Mutating a nanobody against the toxin RelE

The target is the addiction module toxin RelE from Bacteria candidate phyla, possibly one domain of it: MDLIDCGNDLILSDLKRLKKLKSLKEDLKKYFNYHQNQARNGGNLSCQIATNQGFKICKQRVGTSNPKMSPSEGCRLWFVITQDGYYVKCLLYSAKEEKKFPKRKCFDAVYCKLSEFLDR

The starting nanobody, numbered sequentially along its chain, is: QVQLVESGGGLVQAGGSLRLSCAASRSISSIYYMGWYRQAPGKQRELVADIFIDGDTEYADSVKGRFTIARDNAKNTAYLQMNSLKPEDTAVYYCNALYYGSRPENLWGQGTQVTVSS

Modelled complex:
Amino acid sequence: MDLIDCGNDLILSDLKRLKKLKSLKEDLKKYFNYHQNQARNGGNLSCQIATNQGFKICKQRVGTSNPKMSPSEGCRLWFVITQDGYYVKCLLYSAKEEKKFPKRKCFDAVYCKLSEFLDR
Amino acid sequence: QVQLVESGGGLVQAGGSLRLSCAASRSISSIYYMGWYRQAPGKQRELVADIFIDGDTEYADSVKGRFTIARDNAKNTAYLQMNSLKPEDTAVYYCNALYYGSRPENLWGQGTQVTVSS
């Protein structure tokens, strides 16, 4: 399955809040390529936490190269893959922000951003 | 459409217990979380408890240790066991679920009154 990267438009405020992570935009491109390779090989993504009738909901730990951080130290990216192959980044936060992002809030953010994307 | 049907509210003395139920009309595997909010007269609706698709739970600080949320996937139902009830727990309790079908939907039950007498 070929994925369509929908870019960063839905996470611009998250990127602004995380501006000290200088490489983050480039790191996210590397993770898209990683997920694209998984999708082309016909399997589920390793970061997939749920599948629901045309939506794959994923939470990826994101390592950074500048500053250098492991995936556990870096960020958390929530994204969705639609049935048509759209790769929709919905929420991004750092491991230091974890207390501000309980799981309920993360799912609500995915709901809001995916709804915004689908409304065209 | 998915519907949430609530039951189990009522009047109880302080220190008592109640169990709320919230039944979903579709397979619970399509529901990413289920939970309860409550709203007392003149107050904002507040989160009480959530249970997520992977079994994790989250609770408001005011109910930790007294309330327990669980789900029964075979019955498409979530349960909120409320023990050691206090008058300040008096509110309308609303079941809430995040369901993903062909599009994401945020679902609300009709509300169930819980009244705790002093």
């Amino acid at each position: 399955m070929d994925l369509i990267d929908c870019g960063n438009d839905l996470i611009l405020s998250d990127l602004k809040r995380l501006k000290k992570l200088k490489s983050l935009k480039e790191d996210l491109k590397k993770y898209f390529n990683y997920h694209q390779n998984q999708a082309r090989n016909g399997g589920n993504l390793s970061c997939q936490i749920a599948t629901n009738q045309g939506f794959k909901i994923c939470k990826q730990r994101v390592g950074t190269s500048n500053p250098k951080m492991s995936p556990s130290e870096g960020c958390r990216l929530w994204f969705v893959i639609t049935q048509d192959g759209y790769y929709v980044k919905c929420l991004l936060y750092s491991a230091k922000e974890e207390k501000k992002f309980p799981k309920r809030k993360c799912f609500d953010a995915v709901y809001c951003k995916l709804s915004e994307f689908l409304d065209r | 459409q998915v519907q949430l049907v609530e039951s189990g509210g009522g009047l109880v003395q302080a220190g008592g217990s109640l169990r709320l139920s919230c039944a979903a009309s579709r397979s619970i595997s399509s529901i990413y979380y289920m939970g309860w909010y409550r709203q007392a007269p003149g107050k904002q609706r507040e989160l009480v408890a959530d249970i997520f698709i992977d079994g994790d739970t989250e609770y408001a600080d005011s109910v930790k240790g007294r309330f327990t949320i669980a789900r029964d996937n075979a019955k498409n139902t979530a349960y909120l066991q409320m023990n050691s009830l206090k008058p300040e727990d008096t509110a309308v309790y609303y079941c809430n679920a995040l369901y993903y079908g062909s599009r994401p939907e945020n679902l609300w039950g009709q509300g169930t009154q819980v009244t705790v007498s002093s």

All structures and effects described here are predictions from modelling, and none has been tested by experiment.

1. The predicted affinity class for S30->N is improved. In the binder's CDR1, serine forms a hydrogen bond to target N52 through its backbone, whereas asparagine rests against that residue. The neighbours adjust: binder Y32 leaves target A50 and gains a hydrogen bond to the backbone of target F55, while binder Y100 trades its contacts with target N52 for packing against target L114. The benefit may come from this rearrangement as much as from the new amide. The variant becomes the running best.

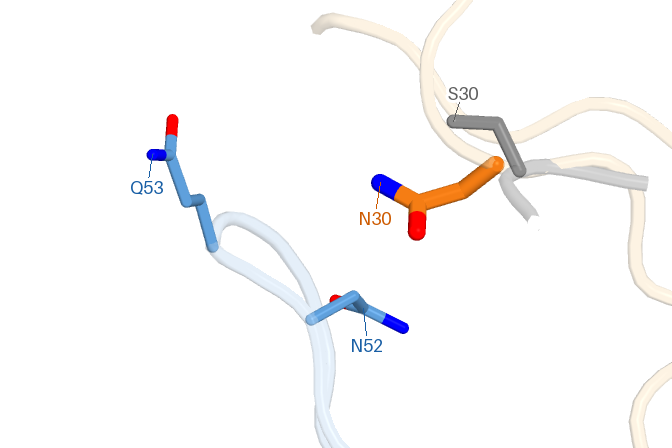
S30->N beside target N52 and Q53, with the old side chain gray, the new one orange and the target's residues blue. The close-ups each come from a single predicted structure, whose polar contacts are dashed; only those that persist from model to model count as bonds in the text.

2. For Y32->A/R103->G, the computed effect on binding is favorable. In CDR1, tyrosine 32 gives up hydrogen bonds to target N52 and the F55 backbone, along with packing against target I57, and alanine sits against target F107 and Y111. In CDR3, arginine 103 gives up contact with target L118 and a salt bridge to target D119, leaving a glycine that only grazes target S115.

The binder shifts its pose. Its I53 now meets target F107, and its Y100 leaves target I57 to lie against Y111 and hydrogen-bond to the S115 backbone, although its E58 loses its hold on target K103. Removing bulk plausibly lets the loops settle better against the target's helical surface, but neither mutation can be credited separately. Both are carried forward.

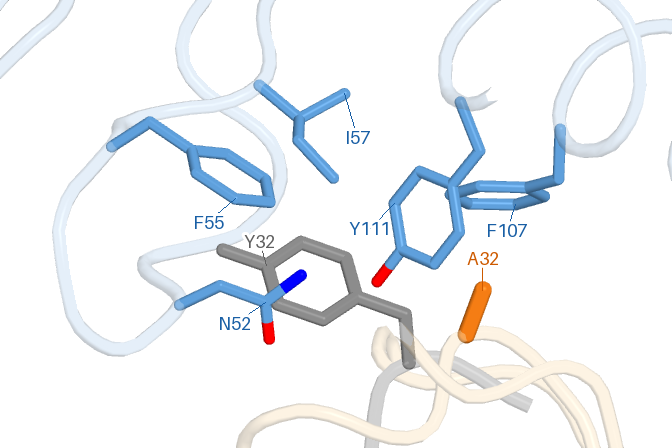
Y32->A with target N52, F55, I57, F107 and Y111.

3. P104->N is flagged as probably much looser than the running best. The CDR3 proline lies against target Y111 and S115, but asparagine finds no lasting partner. Binder Y100 also loses its packing and hydrogen bond at target S115. Proline offers a nonpolar ring and restricts the backbone, so it may both cover the target and hold the loop in a shape that positions Y100. It is retained.

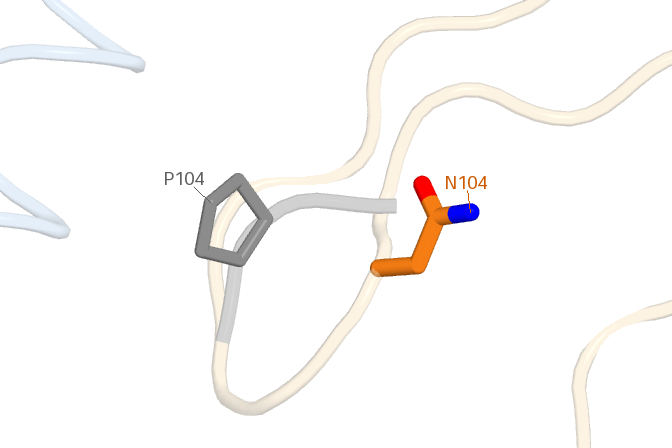
P104->N, with the old binder laid onto the new pose and no target residue close enough to be drawn.

4. Checked in silico, Y99->R looks like a wash. Tyrosine and arginine at this CDR3 position each make only glancing contact with target Y111. Exchanging an aromatic ring for a positive charge presumably matters little because neither engages the target closely. The running best is unchanged.

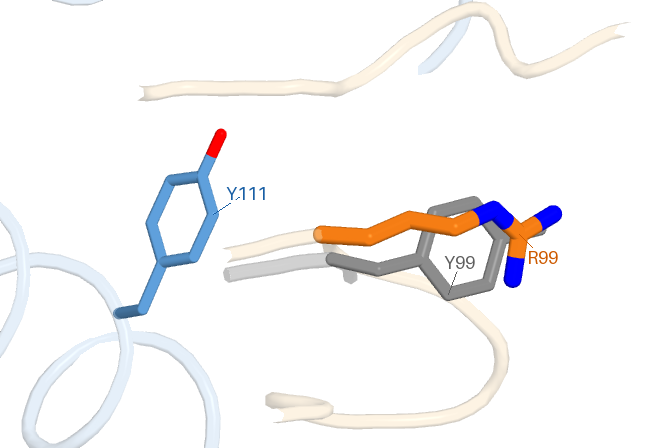
Y99->R near target Y111.

5. In this binder, E58->D is not expected to alter binding. The CDR2 glutamate only brushes target K103, and the shorter aspartate has no consistent contact. An acid near a lysine can look important, but in this pose there seems to be little interaction to lose. The mutation is not adopted here.

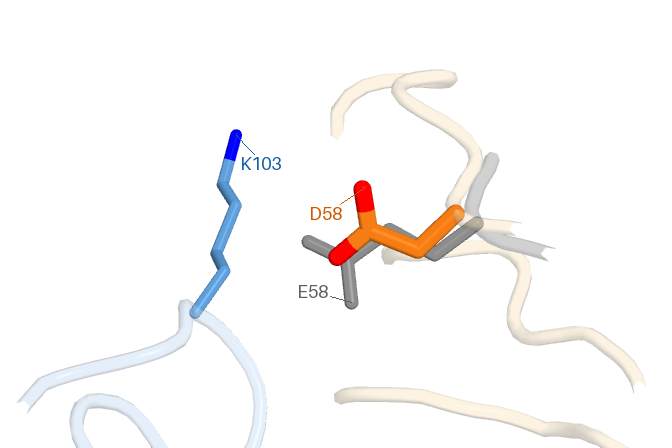
E58->D near target K103.

6. The predicted affinity class for E58->D/P104->M is compromised. Aspartate 58 again falls out of reach of the target, and since that change is neutral alone, the methionine is the likelier cause. It keeps proline's contact with target Y111 but touches C112 in place of S115, and binder Y100 again loses its hydrogen bond to the target S115 backbone. The predicted penalty is milder than with asparagine, which suggests that a nonpolar chain replaces some of proline's packing but not its control of the loop. Neither mutation is kept.

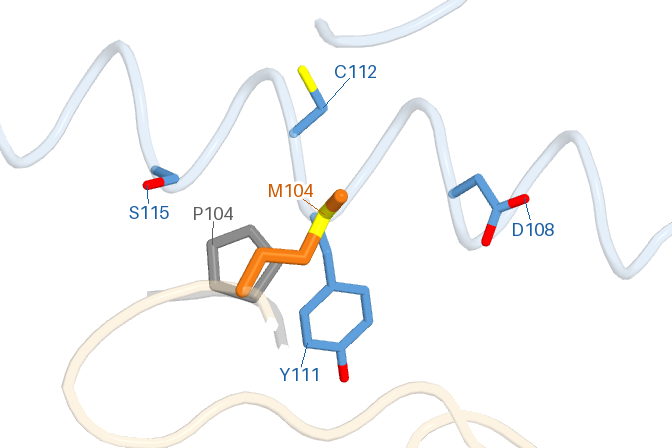
P104->M with target D108, Y111, C112 and S115.

7. For I31->N/I53->V/D56->P/N96->W, the computed effect on binding is strongly unfavorable. The variant cannot be placed reliably on the target, so only the former contacts can be read. Binder I31 in CDR1 lightly touches target N52 and Y111. In CDR2, I53 lies against target A50 and F107, and D56 forms a salt bridge with target K103. In CDR3, N96 hydrogen-bonds to target R104. Removing a charge and putting a bulky indole in place of a small amide are both plausible causes, but their effects cannot be separated. The running best stands.

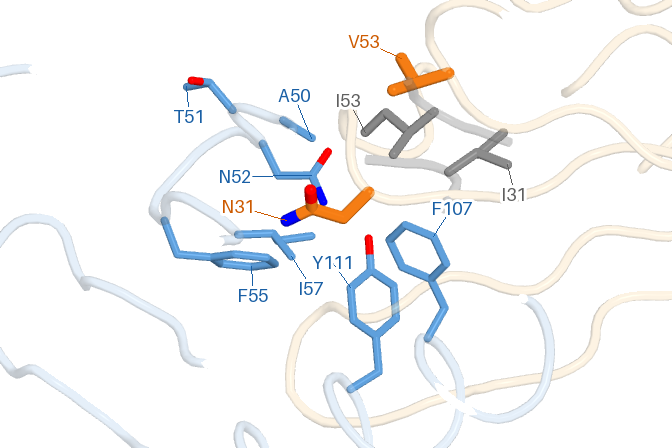
I53->V and I31->N, with the variant laid onto the earlier design's pose, near target A50, N52, F55, I57, F107 and Y111.

8. D56->N is flagged as probably far looser than the running best. The binder's salt bridge to target K103 gives way to a marginal contact. Asparagine is nearly the same size and shape as aspartate, so this comparison points to the negative charge as the property that matters. Unlike the acid at binder position 58, this one appears well placed to pair with the lysine, and it stays.

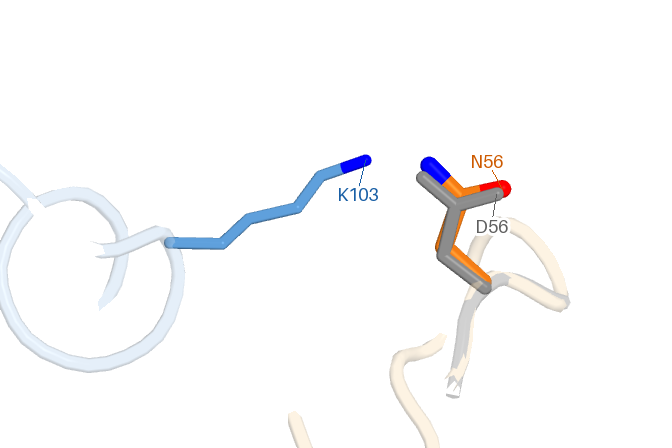
D56->N beside target K103.

9. Checked in silico, A32->Y/Y100->L looks like a major downgrade. The restored CDR1 tyrosine reaches target N52, I57 and F107, but lacks alanine's contact with Y111. In CDR3, tyrosine 100 spans target F55, Y111, L114 and S115 and hydrogen-bonds to the S115 backbone, whereas leucine retains only L114. Binder E58 regains its hydrogen bond to the target K103 backbone, hinting at a return toward the earlier pose. Either the added bulk at 32 or the lost ring and hydroxyl at 100 could be responsible, and both mutations are discarded.

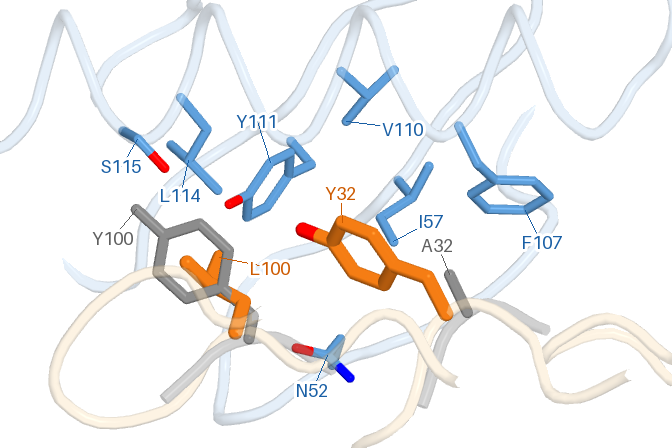
Y100->L and A32->Y with target N52, I57, F107, Y111, L114 and S115.

10. In this binder, F52->L is predicted to reduce binding sharply. The CDR2 phenylalanine lies against target K103, R104 and F107, and with leucine no dependable complex emerges. A flat aromatic ring suits both the long side chains of lysine and arginine and a neighbouring phenyl ring. Leucine is also hydrophobic, so the result suggests that the site needs the ring's size and shape as well. Phenylalanine is retained.

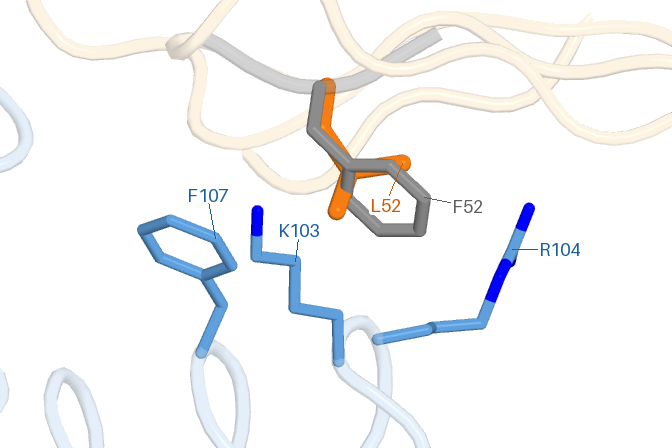
F52->L with target K103, R104 and F107.

11. The predicted affinity class for N96->Y is severely compromised. Tyrosine still touches target R104, but the hydrogen bond made by the binder's asparagine is gone. Further along CDR3, binder Y100 loses its packing and hydrogen bond at target S115. A large ring at the base of the loop probably disturbs both the polar setting of the arginine and the loop's placement. This would also fit the earlier variant containing tryptophan here. Asparagine stays.

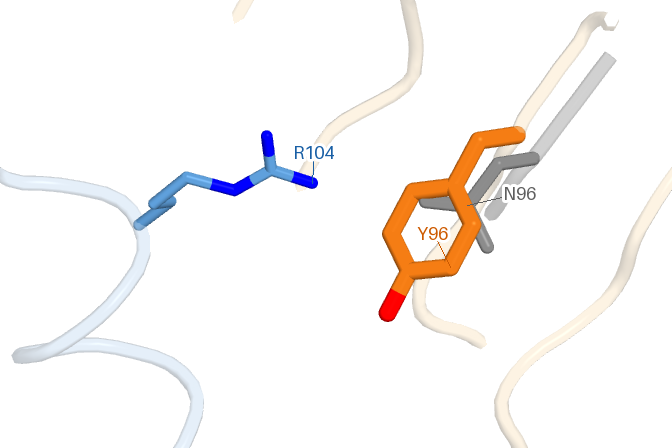
N96->Y beside target R104.

12. For I31->F/F52->Y/D54->H/L98->Y, the computed effect on binding is strongly unfavorable. No trustworthy pose is obtained. In the running best, binder I31 is peripheral, F52 covers target K103, R104 and F107, D54 in CDR2 forms a salt bridge with target K103, and L98 in CDR3 rests against target F107 and Y111. The variant removes an acid and enlarges every mutated side chain, so lost charge pairing and crowding are both reasonable explanations. It does not show whether tyrosine alone would be tolerated at 52, and nothing is carried forward.

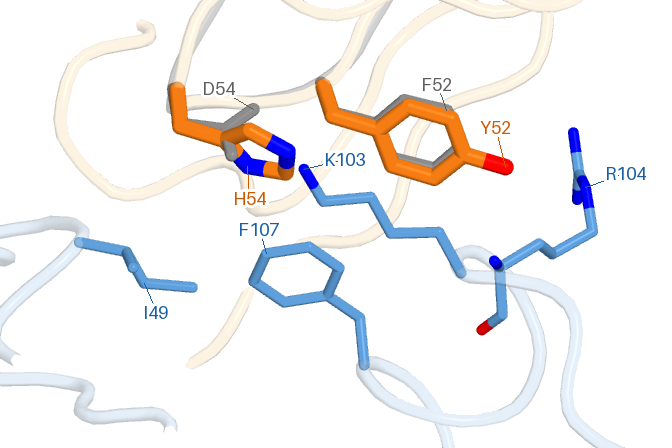
F52->Y and D54->H, with the variant laid onto the earlier design's pose, near target I49, K103, R104 and F107.

13. D50->Q/F52->E/Y100->L/P104->I is flagged as probably much looser than the running best. Its position on the target is too uncertain to assign new contacts. In CDR2, it removes the acid that pairs with target R104 and the ring that lies beside that arginine. In CDR3, it replaces the tyrosine and proline that cover target Y111 and S115. The new glutamate might seem suited to the basic target residues nearby, but it does not rescue this combination. No single mutation can be blamed, and the running best is unchanged.

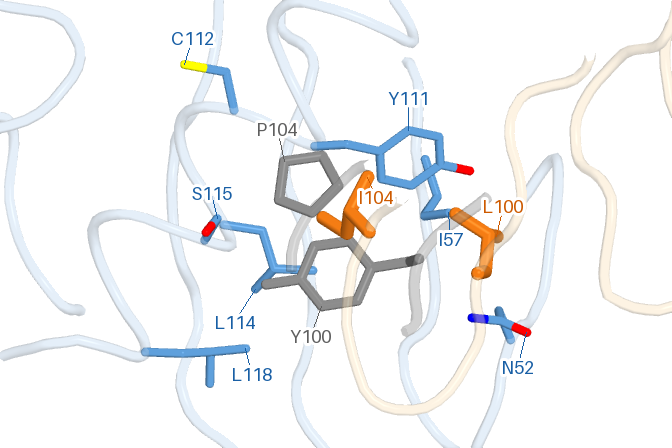
Y100->L and P104->I with target N52, Y111, C112, L114, S115 and L118.

14. Checked in silico, E58->D/L98->N/Y99->R/N106->K looks like an upgrade. Binder positions 58 and 99 remain in marginal contact with target K103 and Y111, respectively. At binder position 98, leucine's packing against target F107 and Y111 is exchanged for a hydrogen bond from asparagine to target D108. At 106, also in CDR3, an asparagine with no regular partner becomes a lysine that forms a salt bridge with the same aspartate. In CDR1, binder S29 gains a hydrogen bond to target Q53, and binder N30 gains packing against target N52.

Because the mutations at 58 and 99 are each neutral alone, the new polar partners for target D108 are the likeliest source of the gain, although their shares are unknown. The whole set enters the running best.

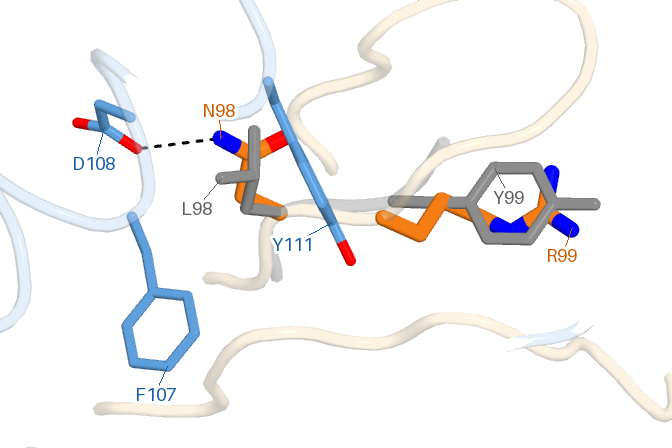
L98->N and Y99->R with target F107, D108 and Y111.

15. In this binder, N30->Q/F52->V/D58->E/Y100->D is expected to reduce binding greatly. The modelling settles on no credible pose. Binder N30 had been nestled against target N52, Q53 and F55, with hydrogen bonds to the Q53 backbone and, through its own backbone, to Y111; glutamine may be too long for that fit. Valine removes the ring at binder position 52, and aspartate puts a charge where binder Y100 covers a largely nonpolar patch of target F55, Y111, L114 and L118. The exchange at 58 is probably minor, but this variant cannot apportion the loss. It is set aside.

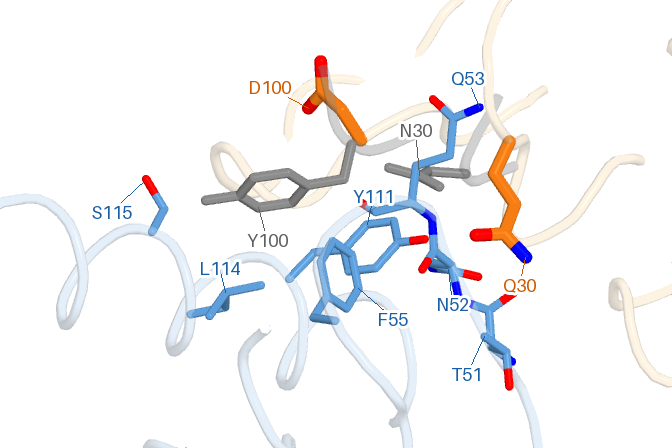
N30->Q and Y100->D, with the variant laid onto the earlier design's pose, near target N52, Q53, F55, Y111, L114 and S115.

16. The predicted affinity class for F52->V is severely compromised. This mutation alone leaves the binder without a convincing pose, so it would suffice to explain the preceding result. Valine is short and branched, and presumably cannot span target K103, R104 and F107 as phenylalanine does. Together with the leucine variant, it argues that hydrophobicity alone is not enough here. Phenylalanine remains.

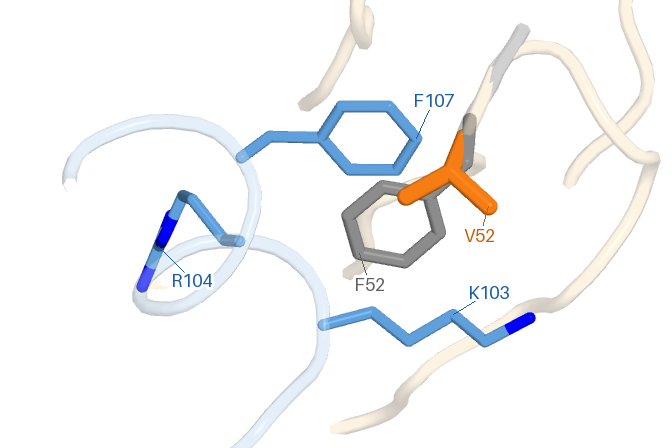
F52->V with target K103, R104 and F107.

17. For A32->L/R99->G, the computed effect on binding is strongly unfavorable. Leucine keeps alanine's contacts with target F107 and Y111 and also reaches N52, while glycine 99 still only skims Y111. The backbones of binder G101 and G103 gain hydrogen bonds to target Y111. However, binder S29 and N30 lose their hydrogen bonds to target Q53, and N30 no longer rests against target N52. Leucine may push CDR1 out of place, or glycine may loosen CDR3; the variant does not distinguish the two. Neither mutation is kept.

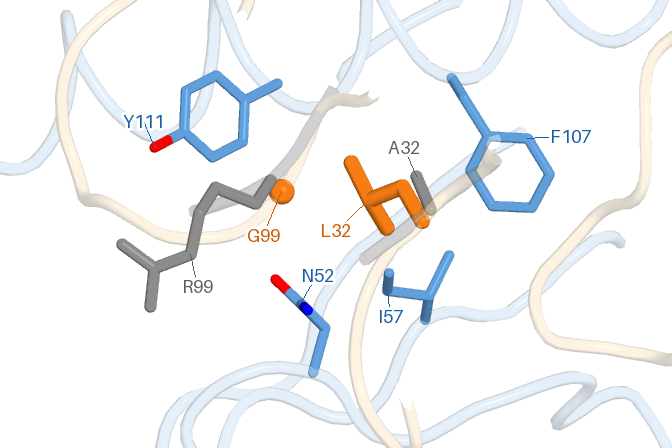
A32->L and R99->G with target N52, I57, F107 and Y111.

The best design overall is variant 14, which carries S30->N/Y32->A/E58->D/L98->N/Y99->R/R103->G/N106->K. It is predicted to bind far better than the starting nanobody, with a confidently modelled interface. Its sequence is: QVQLVESGGGLVQAGGSLRLSCAASRSISNIAYMGWYRQAPGKQRELVADIFIDGDTDYADSVKGRFTIARDNAKNTAYLQMNSLKPEDTAVYYCNANRYGSGPEKLWGQGTQVTVSS

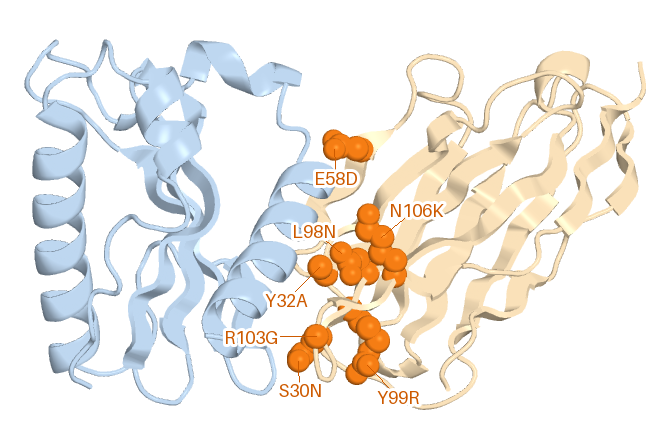
The final complex, with the target pale blue, the binder pale orange and the side chains that differ from the start shown as orange spheres.

On this target, the predictions favor a binder that matches the charged and aromatic residues of the helical surface from K103 to L118. Target K103 calls for acids at binder positions 54 and 56, with direct evidence for the charge at 56. Target R104 is met by binder D50 and by hydrogen bonds from Y33, Y37 and a compact N96. Binder F52 lays an aromatic ring across target K103, R104 and F107, with I53 alongside F107. Target D108 is best served by hydrogen-bond donors and a positive charge, supplied by binder Y33, N98 and K106.

Around target Y111, L114 and S115, the predictions favor tyrosine at binder position 100 and proline at 104. In CDR1 they favor asparagine at 30, against target N52, Q53 and F55, and a small residue at 32, although that position is only ever changed alongside another. Binder positions 58 and 99 tolerate the single substitutions tried. The changes to avoid are aliphatic replacements for binder F52, loss of charge at 56, bulk at 96 and probably 32, and substitutions that pull binder Y100 away from target S115.